# Fitting a helical minibinder to elongation factor 1-beta

A phenylalanine sits in a loop of Thermoplasma elongation factor 1-beta, offering its aromatic ring to a binding partner. Beside it run strands that mix greasy and charged side chains. This is the site for our 81-residue minibinder.

Target sequence: MADVLVSFKLLPSDSDVDTSVMESEVKEKLNGVCKINNIEEKDIGFGLKYIHLEVIVEDKEGEVDRIEKVLSMVKGVGEINTENVSLI

Starting binder: DYENVELLVRFMRNQLRRNPMARSDRRSLRRQARQVLRAKRTVPAAELMERLGRVYRELKRAFREYRRQQRQRRRRRRRRQ

A model of the two together, with the target as the first chain:
């Protein structure tokens, strides 16, 4: 069964959201849901950061939507941008 | 770079949707953010980032001003009662 690498950019909901806390909650919520390939904070300007997240899921219909739903439950996540879906 | 410009515009649009402010300020700031995106092909990213900095400062000012006015309106109503 082929796996898929999916990349997300997670924007904070407000400028005063602590992205390190948001990152910790992402790790917690995805535990047992999917494998995290990479997660890091990135600067975008004006003291604002976003989270770059790469996950590995099975190549099944609805897997990306399932992960996006879990990510939407993380406190402080404002926008979720799904960028790449690559077979690995 | 232009990716950060786009991400900041998305962030600001979310702020404009979520935070209370005067309707005229919301319309003006939304228009200014949209204009930055439309300039991506013709204006260097560094200049667009400077424009976004000004839009972002005005967004924060509009939000603070609205909250201050709401507190003043509540005080005036209470004194009249």
């Amino acid at each position: 069964m082929a796996d898929v690498l999916v990349s997300f950019k997670l924007l904070p909901s407000d400028s005063d959201v602590d992205t390190s806390v948001m990152e910790s909650e992402v790790k917690e919520k995805l535990n047992g849901v999917c494998k995290i390939n990479n997660i890091e904070e990135k600067d975008i300007g004006f003291g604002l950061k976003y989270i770059h997240l790469e996950v590995i899921v099975e190549d099944k219909e609805g897997e990306v939507d399932r992960i996006e739903k879990v990510l939407s439950m993380v406190k402080g996540v404002g926008e979720i941008n799904t960028e790449n879906v690559s077979l690995i | 770079d232009y990716e950060n410009v786009e991400l900041l515009v998305r962030f600001m649009r979310n702020q404009l949707r979520r935070n209370p402010m005067a309707r005229s300020d919301r319309r003006s700031l939304r228009r200014q953010a949209r204009q930055v995106l439309r300039a991506k092909r013709t204006v260097p990213a560094a200049e667009l980032m400077e424009r976004l900095g000004r839009v972002y400062r005005e967004l924060k000012r509009a939000f603070r001003e609205y909250r201050r006015q709401q507190r003043q309106r509540r005080r005036r109503r209470r004194r009249r009662q």

All structures and effects on binding here come from computation, and none has been measured.

The binder's first helix lies across the target's K9, L11 and I44 and reaches the loop from S13 to S15. Its third helix meets that phenylalanine, target F46. Each round makes replacements in the template, the best binder so far, and is judged against it.

## Round 1: R10S

Q: What happens when a long arginine on the first helix becomes serine?

A: R10S is predicted to be harmless. The arginine lies against target N81 and hydrogen bonds to it, whereas serine only grazes target L11 and E79. That bond appears dispensable, but with no gain the template stays.

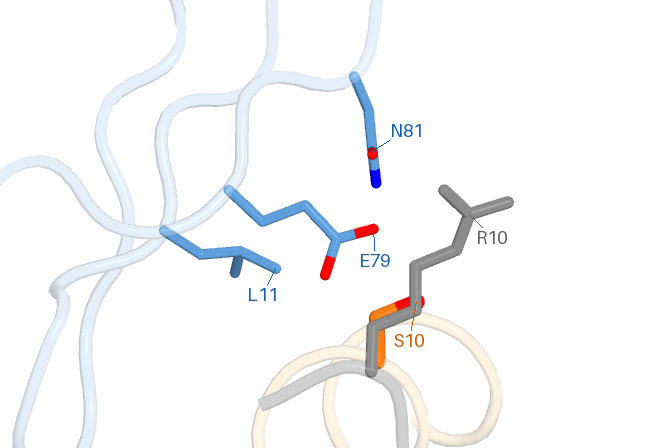
R10S beside target L11, E79 and N81, with the old side chain in gray, the new one in orange and target residues in blue. Dashes in these pictures mark polar contacts in a single prediction; the text counts only contacts that most of the models share.

## Round 2: E3D

Q: Does the length of the acid near the binder's N-terminus matter?

A: E3D leaves predicted binding about level and is not kept. Glutamate rests on target K9 and forms a salt bridge with it, close to the like charge of target E83. The shorter aspartate keeps the bridge while losing both the packing and the possible repulsion, which may cancel out.

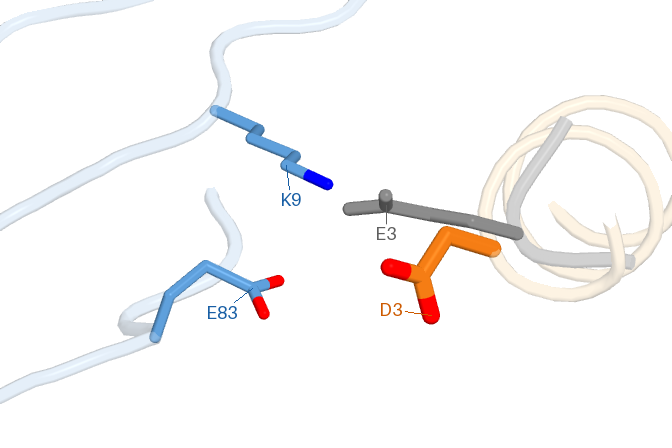
E3D with target K9 and E83.

## Round 3: F11V+R18K

Q: How does the first helix respond to valine at 11 and lysine at 18?

A: This pair is predicted to be harmful. Binder F11 spreads over target P12, D14, S15 and L48, while valine reaches only target L11. Binder Q15 also loses its hydrogen bond to the target's S13 backbone. Position 18 hardly meets the target either way, so the missing ring is the likelier cause, though the pairing leaves that unproven.

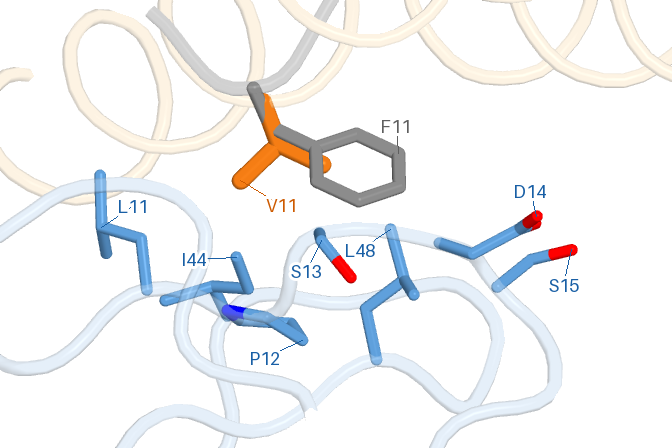
F11V among target L11, P12, D14, S15 and L48.

## Round 4: N4S+Q15E

Q: What comes of changing two amides on the first helix?

A: N4S+Q15E is predicted to be very harmful. Serine gives up most of the asparagine's contact with target I44. At binder position 15, the hydrogen bond moves from the target's S13 backbone to its S15 backbone. The new negative charge may sit poorly near target D14, but either replacement could be responsible.

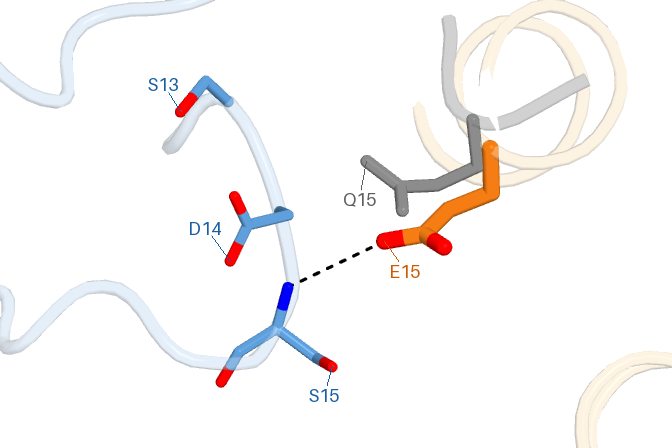
Q15E at the target loop of S13, D14 and S15.

## Round 5: L7Y+L52K

Q: What if two interface leucines become tyrosine and lysine?

A: The prediction for L7Y+L52K is severely harmful. In the template, binder L7 nestles among target K9, L11, I44 and Y50, and binder L52 touches target F46. The variant cannot be placed on the target with confidence, so its contacts are unknown. Crowding at 7 and a charge in greasy surroundings at 52 are both plausible causes.

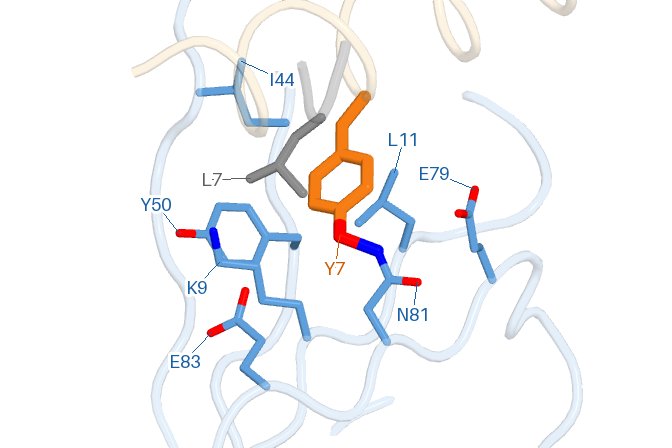
L7Y and the surrounding target residues, including K9, L11, I44 and Y50.

## Round 6: L8F+R18Y

Q: How do aromatic rings fare at binder positions 8 and 18?

A: Together they are predicted to be harmful. Phenylalanine keeps the leucine's contacts with target I44 and F46 and adds L48, but binder L52 and Y56 come away from F46. Tyrosine at 18 finds no lasting partner. The ring at 8 may be nudging the third helix aside, although it is not tested alone.

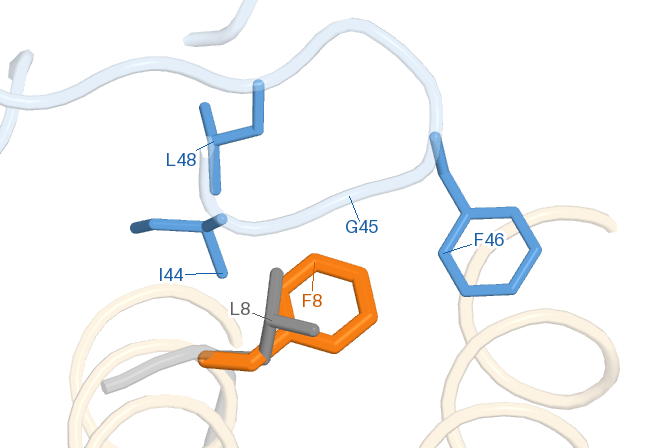
L8F next to target I44, F46 and L48.

## Round 7: L7F

Q: What does phenylalanine do at binder position 7?

A: L7F is predicted to be harmful. The ring still meets target K9, L11 and I44, but trades Y50 for E79 and N81. Binder E3 loses its salt bridge to target K9, and binder F11 leaves target P12. New polar contacts form, yet the bulkier side chain seems to unsettle the helix, which would also fit round 5.

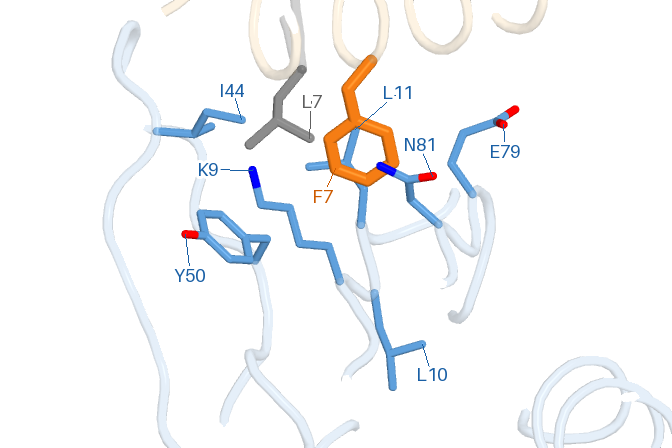
L7F among target K9, L11, I44, Y50, E79 and N81.

## Round 8: Q15T+R18Y

Q: What follows from threonine at 15 with tyrosine at 18?

A: A harmful effect is predicted for Q15T+R18Y. Threonine, shorter than glutamine, merely brushes target S13 and makes no hydrogen bond to its backbone. Tyrosine again has no stable contact. The lost bond is a reasonable suspect, but R18Y appears in round 6 too and cannot be cleared.

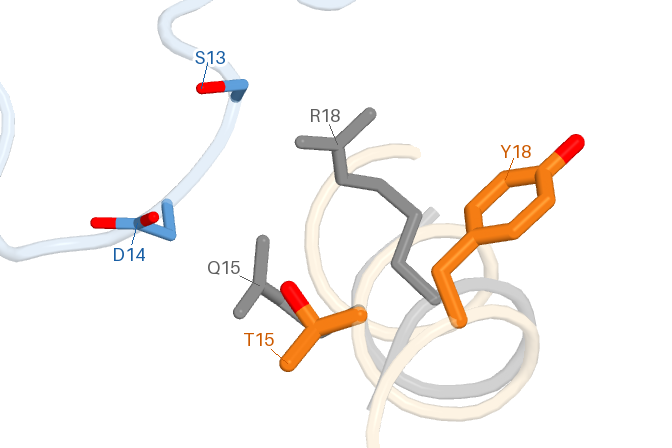
Q15T+R18Y near target S13 and D14.

## Round 9: M49A

Q: What is the effect of alanine at position 49 on the third helix?

A: M49A is predicted to be harmful. Methionine lies against target F46, which alanine can scarcely reach. Binder Y56 and K60 gain polar contacts with target D14, while binder F11 slips off target P12 and S15. Covering the F46 ring appears to help seat both helices.

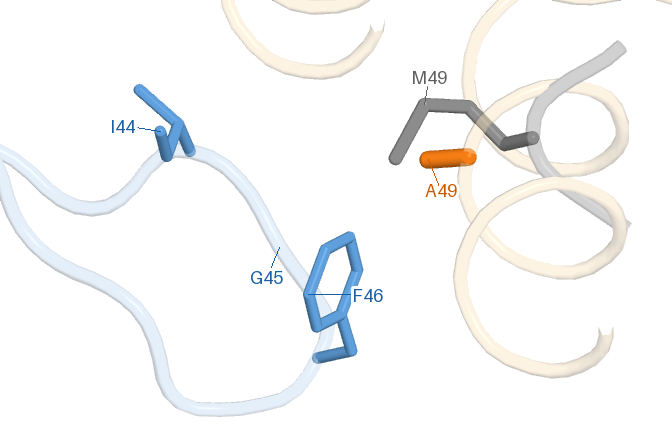
M49A beside target I44, G45 and F46.

## Round 10: R17K+R18I

Q: How much do two neighbouring arginines on the first helix matter?

A: R17K+R18I comes out as harmless in the prediction, and the template is unchanged. Lysine drops the salt bridge from binder R17 to target E79, and isoleucine skims target S13 just as R18 does. An exposed salt bridge competes with water, which may explain why this one is so easily spared.

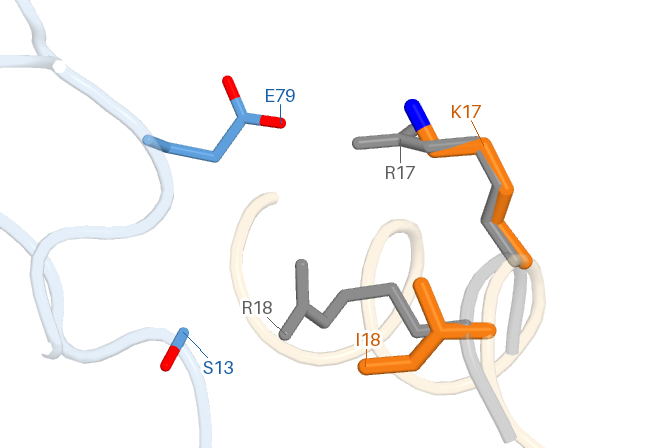
R17K+R18I with target S13 and E79.

## Round 11: E3R

Q: What happens when the charge at binder position 3 is reversed?

A: E3R is also predicted to be harmless, and is not adopted. Arginine still rests on target K9, now as a like charge, and forms a salt bridge with target E83 instead. With opposite charges side by side on the target, either sign seems to find a partner.

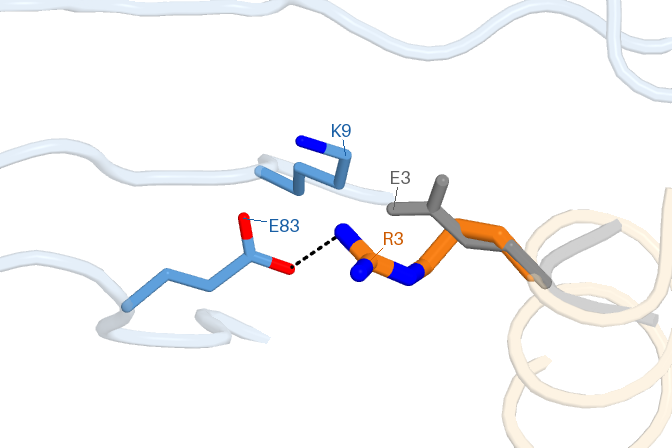
E3R with target K9 and E83.

## Round 12: N14M

Q: What does methionine do in place of the binder's N14?

A: N14M is predicted to be helpful and becomes the new template. Asparagine makes only glancing contact with target S13 and E79, whereas methionine settles against S13 and G78. Binder R10 also gains a salt bridge to target E79. Glycine has no side chain, so a long, flexible nonpolar residue probably fills space left open beside it.

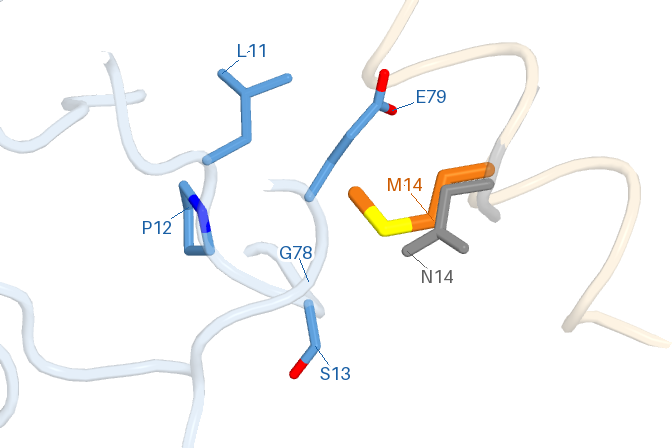
N14M near target S13, G78 and E79.

## Round 13: F63I+R79P

Q: Do replacements away from the interface make a difference?

A: F63I+R79P is predicted to be helpful, and both join N14M in the template. Neither binder position, 63 on the third helix or 79 in the tail, holds a contact with the target before or after. Binder Q15 now leans on target D14, while binder R10 and L52 lose packing against target N81 and F46, respectively. These shifts do not explain the gain, and neither replacement can be credited alone.

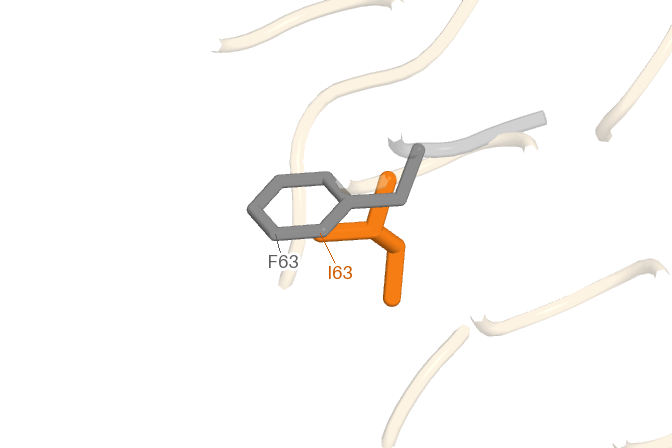
F63I on the binder, with no target residue close enough to draw.

## Round 14: L7I+F11L

Q: How do isoleucine at 7 and leucine at 11 suit the site?

A: The combination is predicted to be harmful. Isoleucine keeps target K9, I44 and Y50 but loses target L11. The leucine at binder position 11 holds target P12 and L48 and picks up target L11 and I44, while letting go of D14 and S15. Binder Q15 loses its backbone hydrogen bond, and binder M49 leaves target F46.

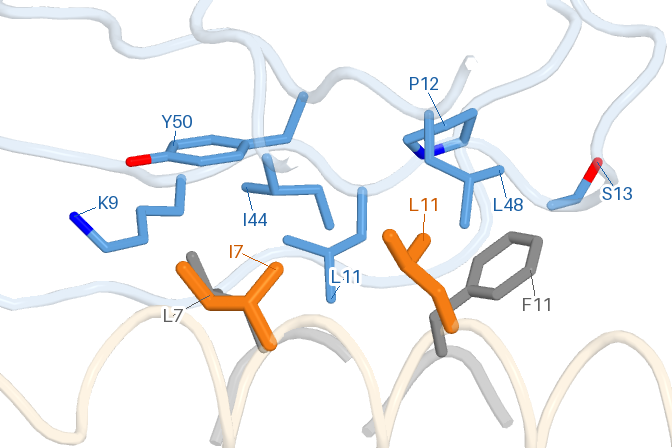
L7I+F11L among target K9, L11, P12, I44, L48 and Y50.

## Round 15: F11L

Q: What does the leucine at 11 do by itself?

A: F11L alone is predicted to be harmful. The side chain again turns from the target's D14 and S15 toward its L11 and I44, and binder Q15 again loses its bond to target S13. This replacement could account for round 14, leaving the effect of L7I uncertain. Taken with round 3, it suggests that this spot needs the reach of a broad ring as well as greasiness.

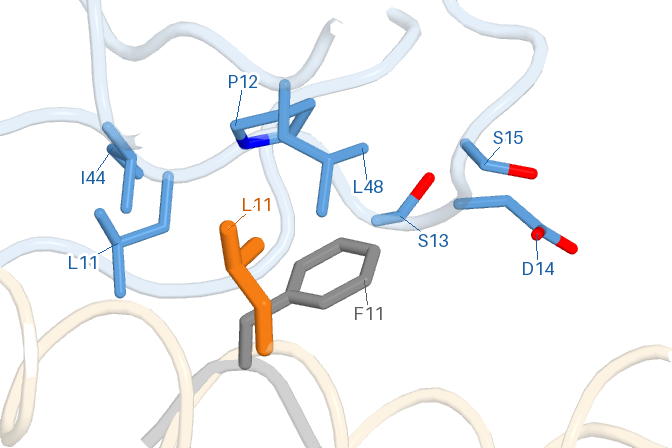
F11L between target L11, I44 and L48 and the stretch from P12 to S15.

## Round 16: M49I

Q: How does a branched side chain fare at binder position 49?

A: M49I is predicted to be harmless, so methionine stays. Isoleucine maintains the contact with target F46, and binder M12 and L52 join it on the ring. Set against the alanine of round 9, this suggests that nonpolar bulk matters here more than exact shape.

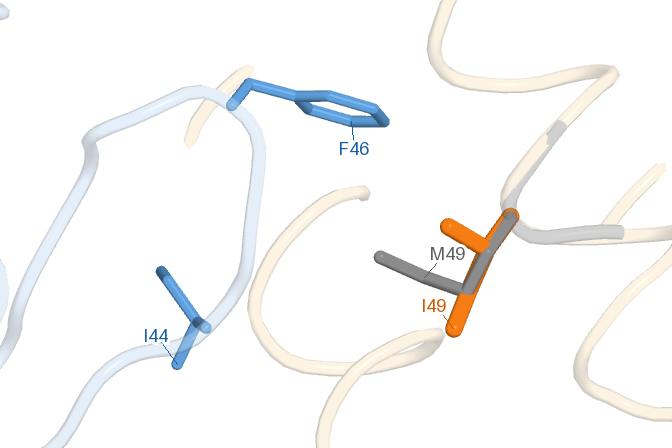
M49I beside target I44 and F46.

## What this target wants

The best design carries N14M+F63I+R79P. It is predicted to bind far better than the starting binder, with a confidently modelled interface.

Final binder: DYENVELLVRFMRMQLRRNPMARSDRRSLRRQARQVLRAKRTVPAAELMERLGRVYRELKRAIREYRRQQRQRRRRRRPRQ

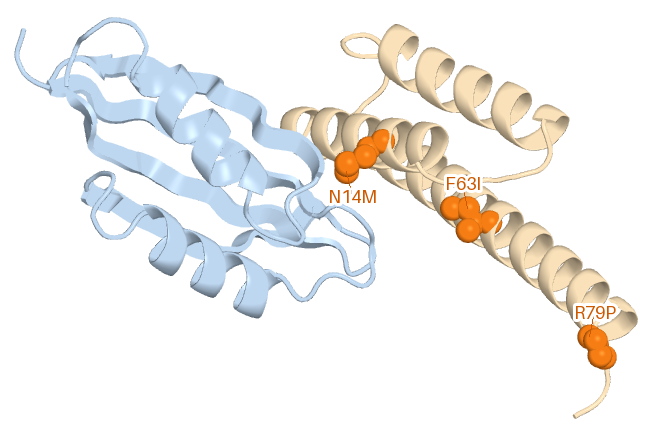
The final complex, with the target in pale blue, the binder in pale orange and the side chains that differ from the start as orange spheres.

The predictions favor a closely fitted nonpolar core. On the binder, that means leucine at 7 against target L11, I44 and Y50, phenylalanine at 11 reaching from target L48 to the loop at D14 and S15, and methionine at 14 beside target S13 and G78. Target F46 is best kept covered, with binder L8, Y56 and a methionine or isoleucine at 49.

Binder N4 on target I44 and Q15 on the target's S13 backbone look worth keeping, though they are only replaced in pairs. The rim is more forgiving: binder position 3 accepts either charge, and the polar contacts of the starting R10 and R17 can each be spared.

The predictions argue against aromatic bulk at binder position 7, smaller aliphatic side chains at 11 and alanine at 49. On weaker evidence, they also discourage a ring at 8, an acid at 15 and lysine at 52.